# Side-chain swaps in a minibinder against a RelE/ParE toxin

A leucine on one of the target's helices offers a binder both a greasy side chain to cover and a backbone to hydrogen-bond with. Around it lie alanines, charged residues and a short strand. The target is a type II toxin-antitoxin system RelE/ParE family toxin from a Deltaproteobacteria bacterium, and the binder is an 88-residue helical miniprotein.

Target sequence: MKITLTEAFQRDAKTLAAPEQAALLEVLLKIPASLKDLHRHQGLGLRKIHASGVFEARVGLGLRIVFGYRENEIFLHRVGTHEDVRRYLKSL

Starting binder: EEEEEEESSISRLRRLVREAARPARKIMKKSPGARKEARKLAKIFERIERRLEKVDKEEYSFIIEFFLNQKESLAKIIASFLEELIKQ

Predicted complex (target, then binder):
Amino acid sequence: MKITLTEAFQRDAKTLAAPEQAALLEVLLKIPASLKDLHRHQGLGLRKIHASGVFEARVGLGLRIVFGYRENEIFLHRVGTHEDVRRYLKSL
Amino acid sequence: EEEEEEESSISRLRRLVREAARPARKIMKKSPGARKEARKLAKIFERIERRLEKVDKEEYSFIIEFFLNQKESLAKIIASFLEELIKQ
């Protein structure tokens, strides 16, 4: 499985407070395994949010990772609030 | 720099995560007011360290390099945050 970080995702991640960056790293390490083993969601709230293959995963209580998953590849698009995710979806 | 020993990216990140956990454990012992948050962070770092033992280096290379190459390491950022909690 190939994992790619977009420039937008990297900029988003750099703005997070320290505890949020730690939580982000943990969730990022969980996503590939959760996609491969549907019996283990690991508390990520993993769900498809757009027909084009866009997914979200939760980071703590207030943040979401937005990523594409297709053909055994993951593309990390954004990390932000629920409102940031809604805005991203409208831009599709 | 005659060392031929080269620490892998995963090993470097695991070490930084271990180092970040150290201040969290100290705060848990010394500062009851910050103990809850320090404990949460220490547990997160413990889980990260365990997962890094199991990940495929090639699969996670971009994530590992991103966290290693930040201007300030994750460990330093966390240590600063925890020290600010102590002042509360």

Every structure and effect described here is computed, and none has been measured in a lab. Each mutant is compared with the working design, the best one so far, and a swap is carried forward only where stated.

## E59I

What happens when binder E59, in helix 3, becomes isoleucine?

Prediction: The swap is expected to hurt badly. E59 rests against target M1 and forms a salt bridge with target K36. Isoleucine cannot pair with that charge, which may be part of why the mutant has no reliable placement on the target.

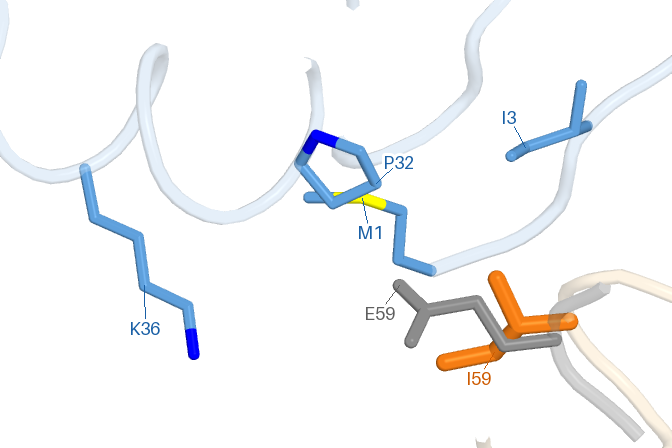
E59I with the old side chain in gray, the new one in orange, and target M1, I3, P32 and K36 in blue. The close-ups each come from a single predicted structure, whose polar contacts are dashed; the text counts only contacts that most of the models share.

## I48F

How does phenylalanine fare in place of I48, in binder helix 2?

Prediction: This mutant is predicted to bind far more weakly. I48 fits against target L25 and E26, whereas the F48 complex is too uncertain to interpret. The rigid ring is plausibly too bulky for the space between the helices.

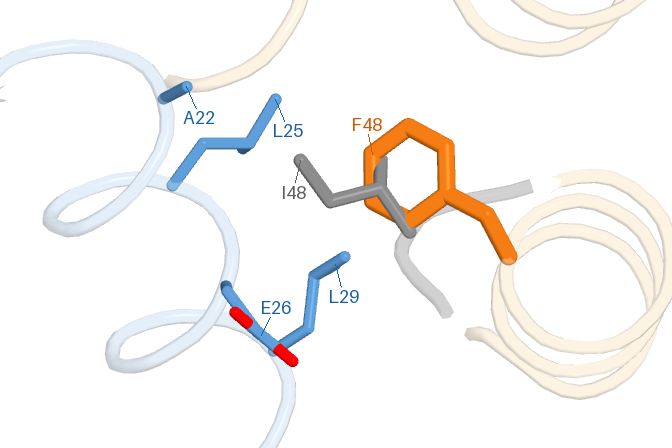
I48F beside target A22, L25, E26 and L29.

## E59F

What does an aromatic ring do at binder position 59?

Prediction: The calculation strongly disfavors it. No dependable binding mode emerges once the glutamate that meets target M1 and K36 is gone. Together with E59I, this suggests that hydrophobic bulk is a poor substitute for the acid.

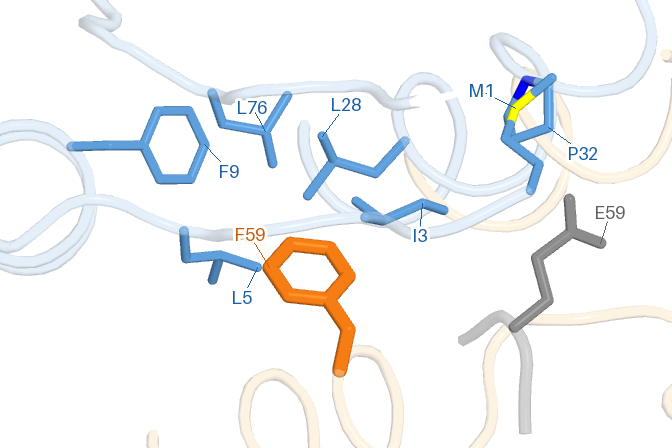
E59F laid onto the earlier design's pose, near target M1, I3, L28 and P32.

## V55Y

Binder V55 sits in the loop between helices 2 and 3. What if it becomes tyrosine?

Prediction: Tyrosine is predicted to diminish binding sharply. V55 has no consistent contact with the target and the mutant cannot be placed with confidence, so the contacts do not explain the loss.

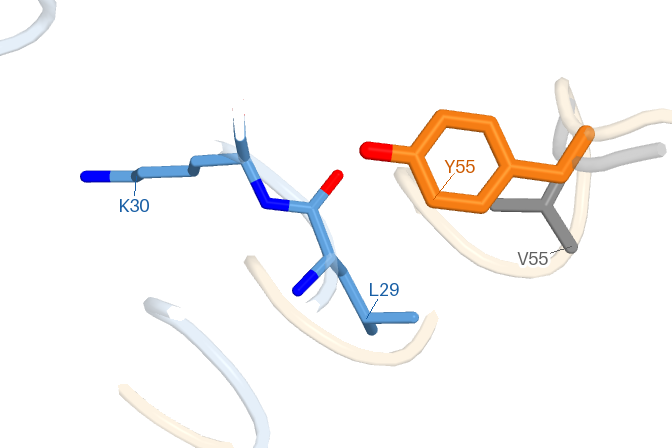
V55Y overlaid on the earlier pose, with target L29 and K30.

## Y60R

What follows from replacing Y60, in binder helix 3, with arginine?

Prediction: Much weaker binding is expected. Y60 lies against target I3, L29 and P32 and hydrogen-bonds to the L29 backbone. The mutant finds no convincing orientation, perhaps because a flexible, charged chain covers this nonpolar patch poorly.

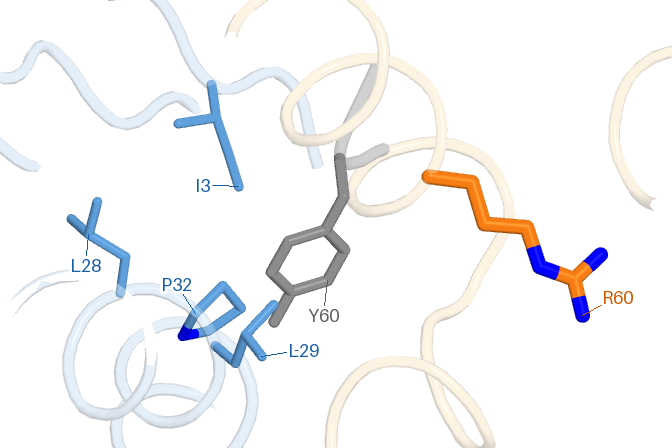
Y60R superimposed on the earlier pose, among target I3, L28, L29 and P32.

## F66D

How does the design respond to aspartate in place of binder F66, in helix 3?

Prediction: The swap is heavily disfavored by the calculation. The F66 ring spans target L5, Q10, A13 and K14, and without it the complex is ill defined. Despite the nearby lysine, a short acid probably cannot replace so much nonpolar surface.

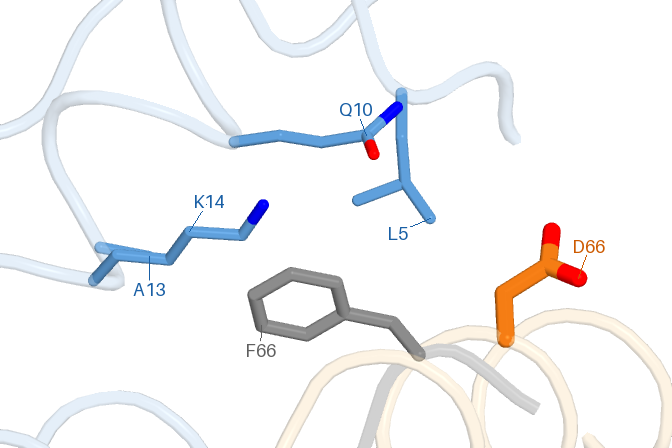
F66D with target L5, Q10, A13 and K14.

## I48G

What if binder I48 loses its side chain altogether?

Prediction: Glycine is expected to hurt severely. Nothing remains to pack against target L25 and E26, and the binder's placement becomes uncertain. Glycine may also loosen the helix. Taken with I48F, this points to a need for a medium-sized side chain.

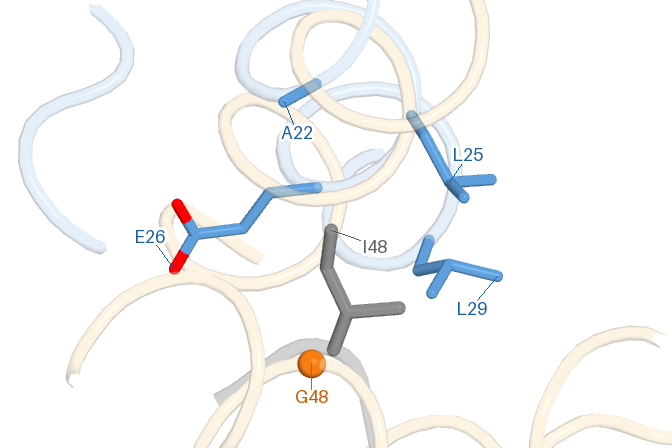
I48G laid onto the earlier pose, opposite target A22, L25, E26 and L29.

## F62E

What comes of changing F62, in binder helix 3, to glutamate?

Prediction: The mutant is predicted to bind far more tightly and becomes the working design. F62 only grazes target I3, T4 and L5, while E62 packs against T4 and hydrogen-bonds to the L5 backbone. A carboxylate can accept a bond from an exposed backbone NH, which likely suits this strand better than a ring does.

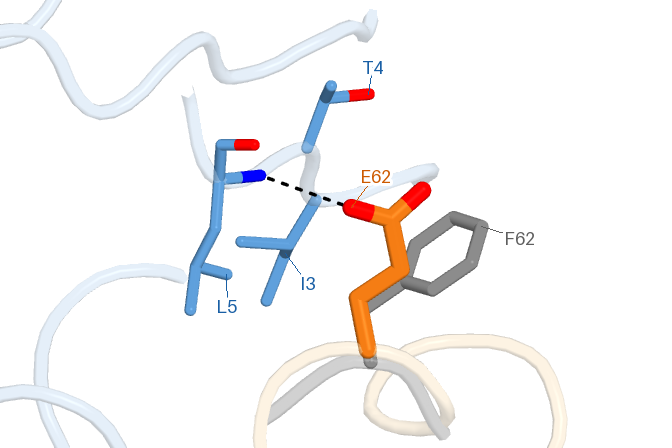
F62E alongside target I3, T4 and L5.

## E62Y

How does tyrosine compare with the binder's new E62?

Prediction: It is expected to hurt. The packing against target T4 and the bond to the L5 backbone give way to glancing contact with target K2 through L5. Tyrosine can form hydrogen bonds, but its hydroxyl is presumably out of position.

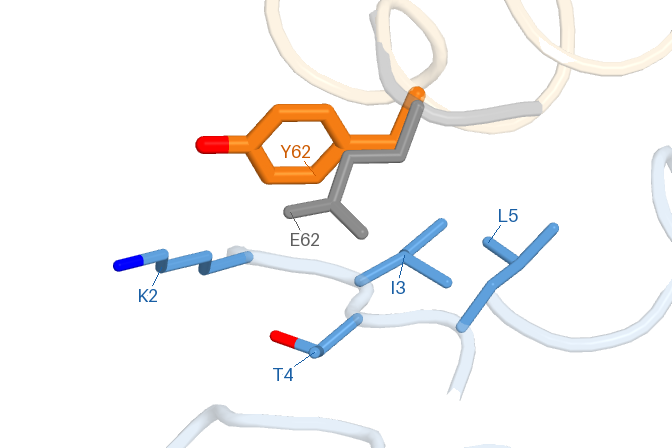
E62Y next to target K2, I3, T4 and L5.

## V55M

What does methionine do at binder loop position 55?

Prediction: The calculation disfavors it. V55 now brushes target L29, and M55 makes fuller contact with it. Binder L13 also gains contact with target L25, but binder E62 loses its packing against target T4. That loss may outweigh the gains.

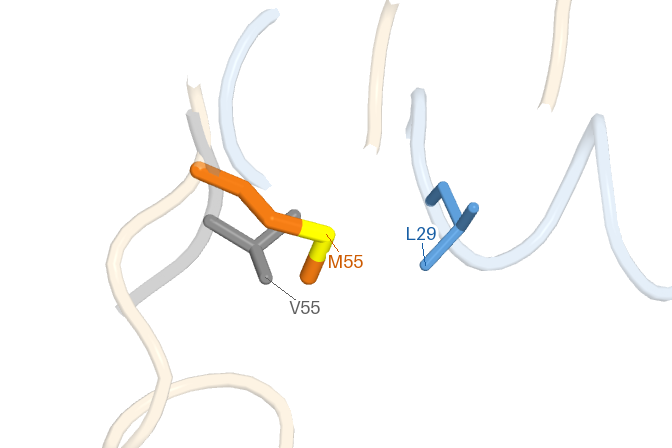
V55M near target L29.

## E62D

What happens if binder E62 is shortened to aspartate?

Prediction: This mutant is predicted to bind more weakly. D62 only skims target I3 and L5, without the T4 packing or the backbone bond, and binder F81 loses touch with target A18. Since the charge is unchanged, reach appears to matter.

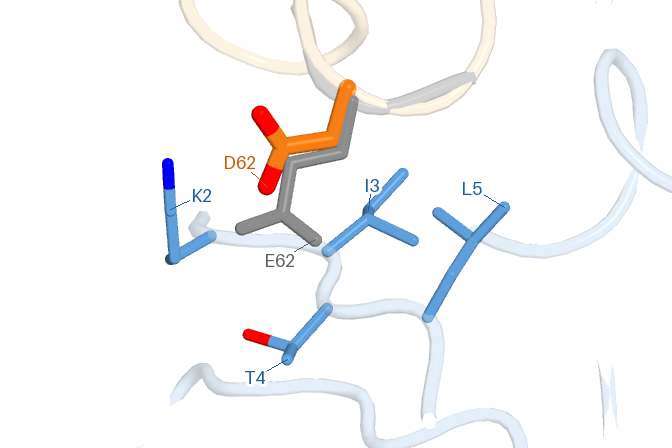
E62D with target K2, I3, T4 and L5.

## F45W

How does tryptophan fare in place of F45, in binder helix 2?

Prediction: It is predicted to diminish binding greatly. Either ring sits against target A22, and binder I48 gains contact with that alanine too. The contacts leave the drop unexplained, though the larger ring might strain nearby packing.

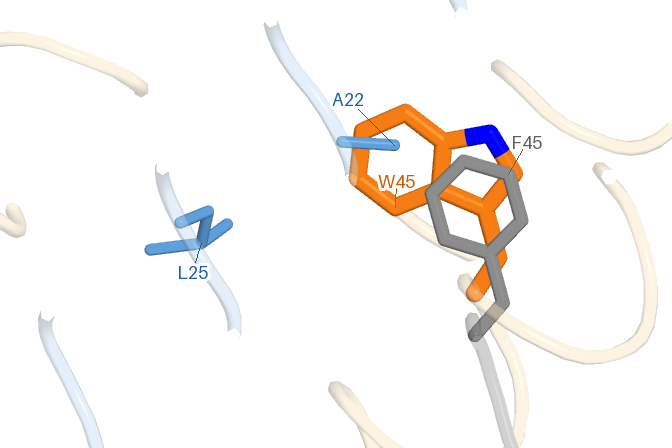
F45W facing target A22 and L25.

## E62I

What does isoleucine bring to binder position 62?

Prediction: A large loss of binding is expected. I62 touches target L5 but gives up the T4 contact and cannot make the backbone bond. Binder F67 gains target L24 and L28, while binder Y60 loses target I3. Added nonpolar contact seems unable to replace the glutamate's hold on the strand.

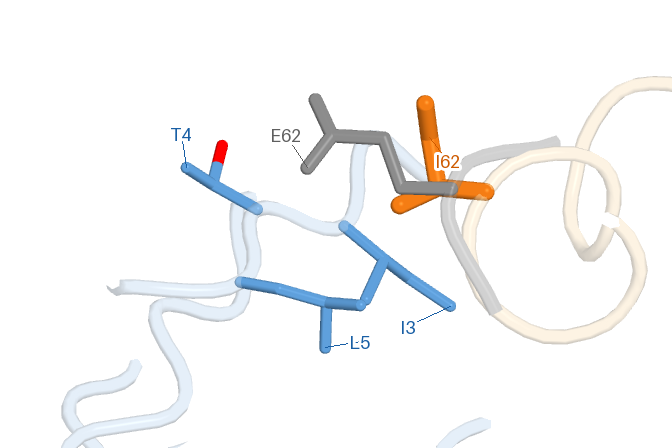
E62I beside target I3, T4 and L5.

## E59L

With E62 in place, what if binder E59 becomes leucine?

Prediction: Leucine is disfavored by the calculation. In the working design E59 lies against target M1, without the earlier K36 salt bridge. L59 reaches target M1, K2, I3 and P32, yet fares worse. As with isoleucine and phenylalanine, the likely lesson is that this spot by the target's N-terminus prefers a polar group.

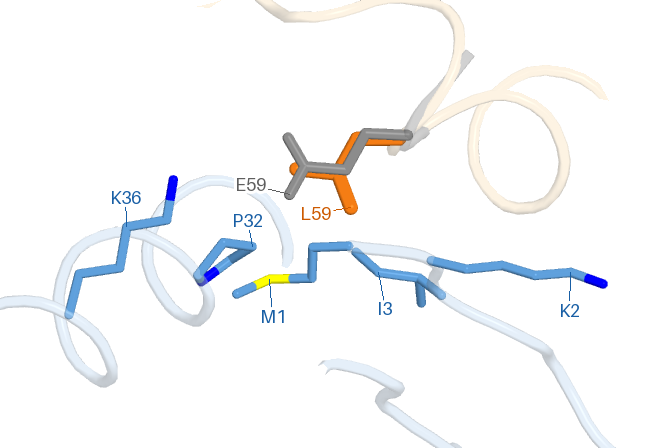
E59L among target M1, K2, I3, P32 and K36.

## I44F

What is the effect of phenylalanine in place of I44, in binder helix 2?

Prediction: The mutant is predicted to bind much more weakly. F44 keeps the contact with target A22 and adds E26, and binder F67 picks up target L24. However, binder L41 and R47 lose their packing against target P19 and E26, respectively, and binder Q70 loses its hydrogen bond to target Q21. The ring may be nudging the interface out of position.

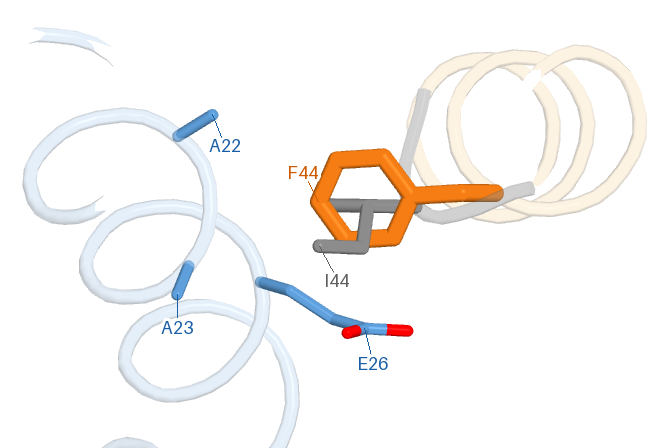
I44F opposite target A22, A23 and E26.

## I63N

How does asparagine do in place of I63, in binder helix 3?

Prediction: The swap is expected to hurt a great deal. I63 nestles against target I3 and L28, and the mutant yields no trustworthy complex. Burying a polar amide among those hydrocarbon side chains is probably costly.

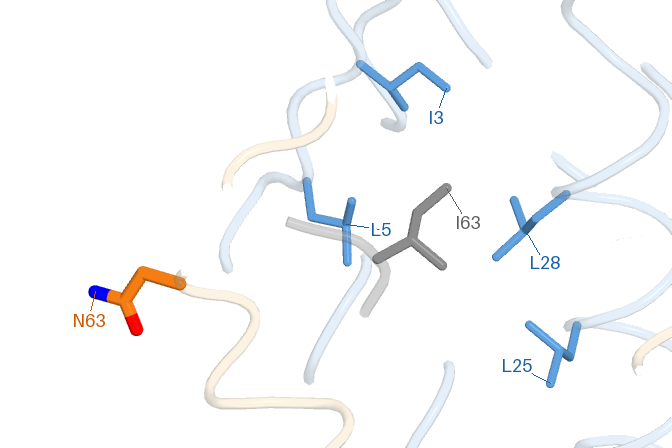
I63N overlaid on the earlier pose, with target I3, L5, L25 and L28.

## E2T

What if E2, in the binder's N-terminal loop, becomes threonine?

Prediction: Threonine is predicted to boost binding, and it joins the working design. The swap removes a negative charge from a run of glutamates, but neither residue keeps any regular contact with the target, so the interface does not account for the gain.

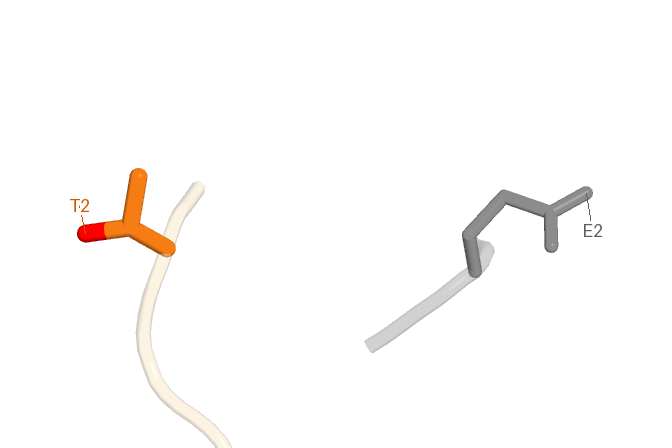
E2T with the old binder laid onto the new pose and no target residue near enough to draw.

## What this target wants from a binder

The best design carries F62E and E2T. Its modelled interface is confident, and it is predicted to bind far more tightly than the starting binder.

Final binder: ETEEEEESSISRLRRLVREAARPARKIMKKSPGARKEARKLAKIFERIERRLEKVDKEEYSEIIEFFLNQKESLAKIIASFLEELIKQ

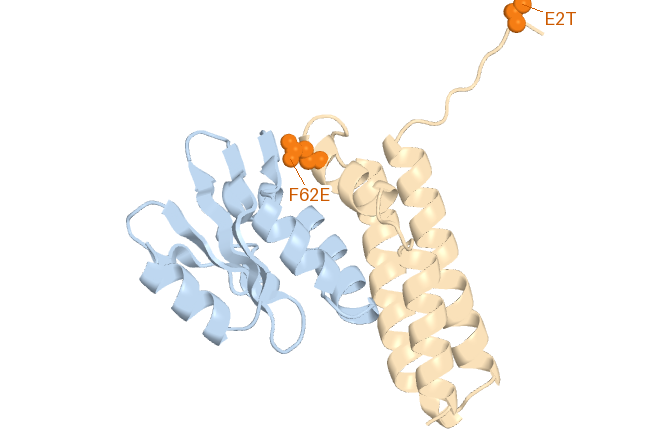
The whole final complex, with the target in pale blue, the binder in pale orange and the side chains changed by E2T and F62E as orange spheres.

The predictions favor a closely fitted nonpolar core. On the binder, that means medium-sized aliphatic side chains at 48 and 63, against target L25 and target I3 and L28 respectively. It also means tyrosine at 60, to cover target L29 and bond to its backbone, and phenylalanine at 66, over target L5 and A13.

Along the target's N-terminus and first strand, they favor glutamates. In the final model binder E59 hydrogen-bonds to the backbone of target M1, and binder E62 to that of target L5. Hydrophobic replacements are disfavored at both positions, as is the shorter acid at 62.

The calculation argues against extra bulk at binder positions 44, 45, 48 and 55, against glycine at 48, and against the charged or amide side chains tried at 60, 63 and 66. Several disfavored mutants gain contacts, so fit and well-placed hydrogen bonds appear to be better guides to predicted binding than added contact alone.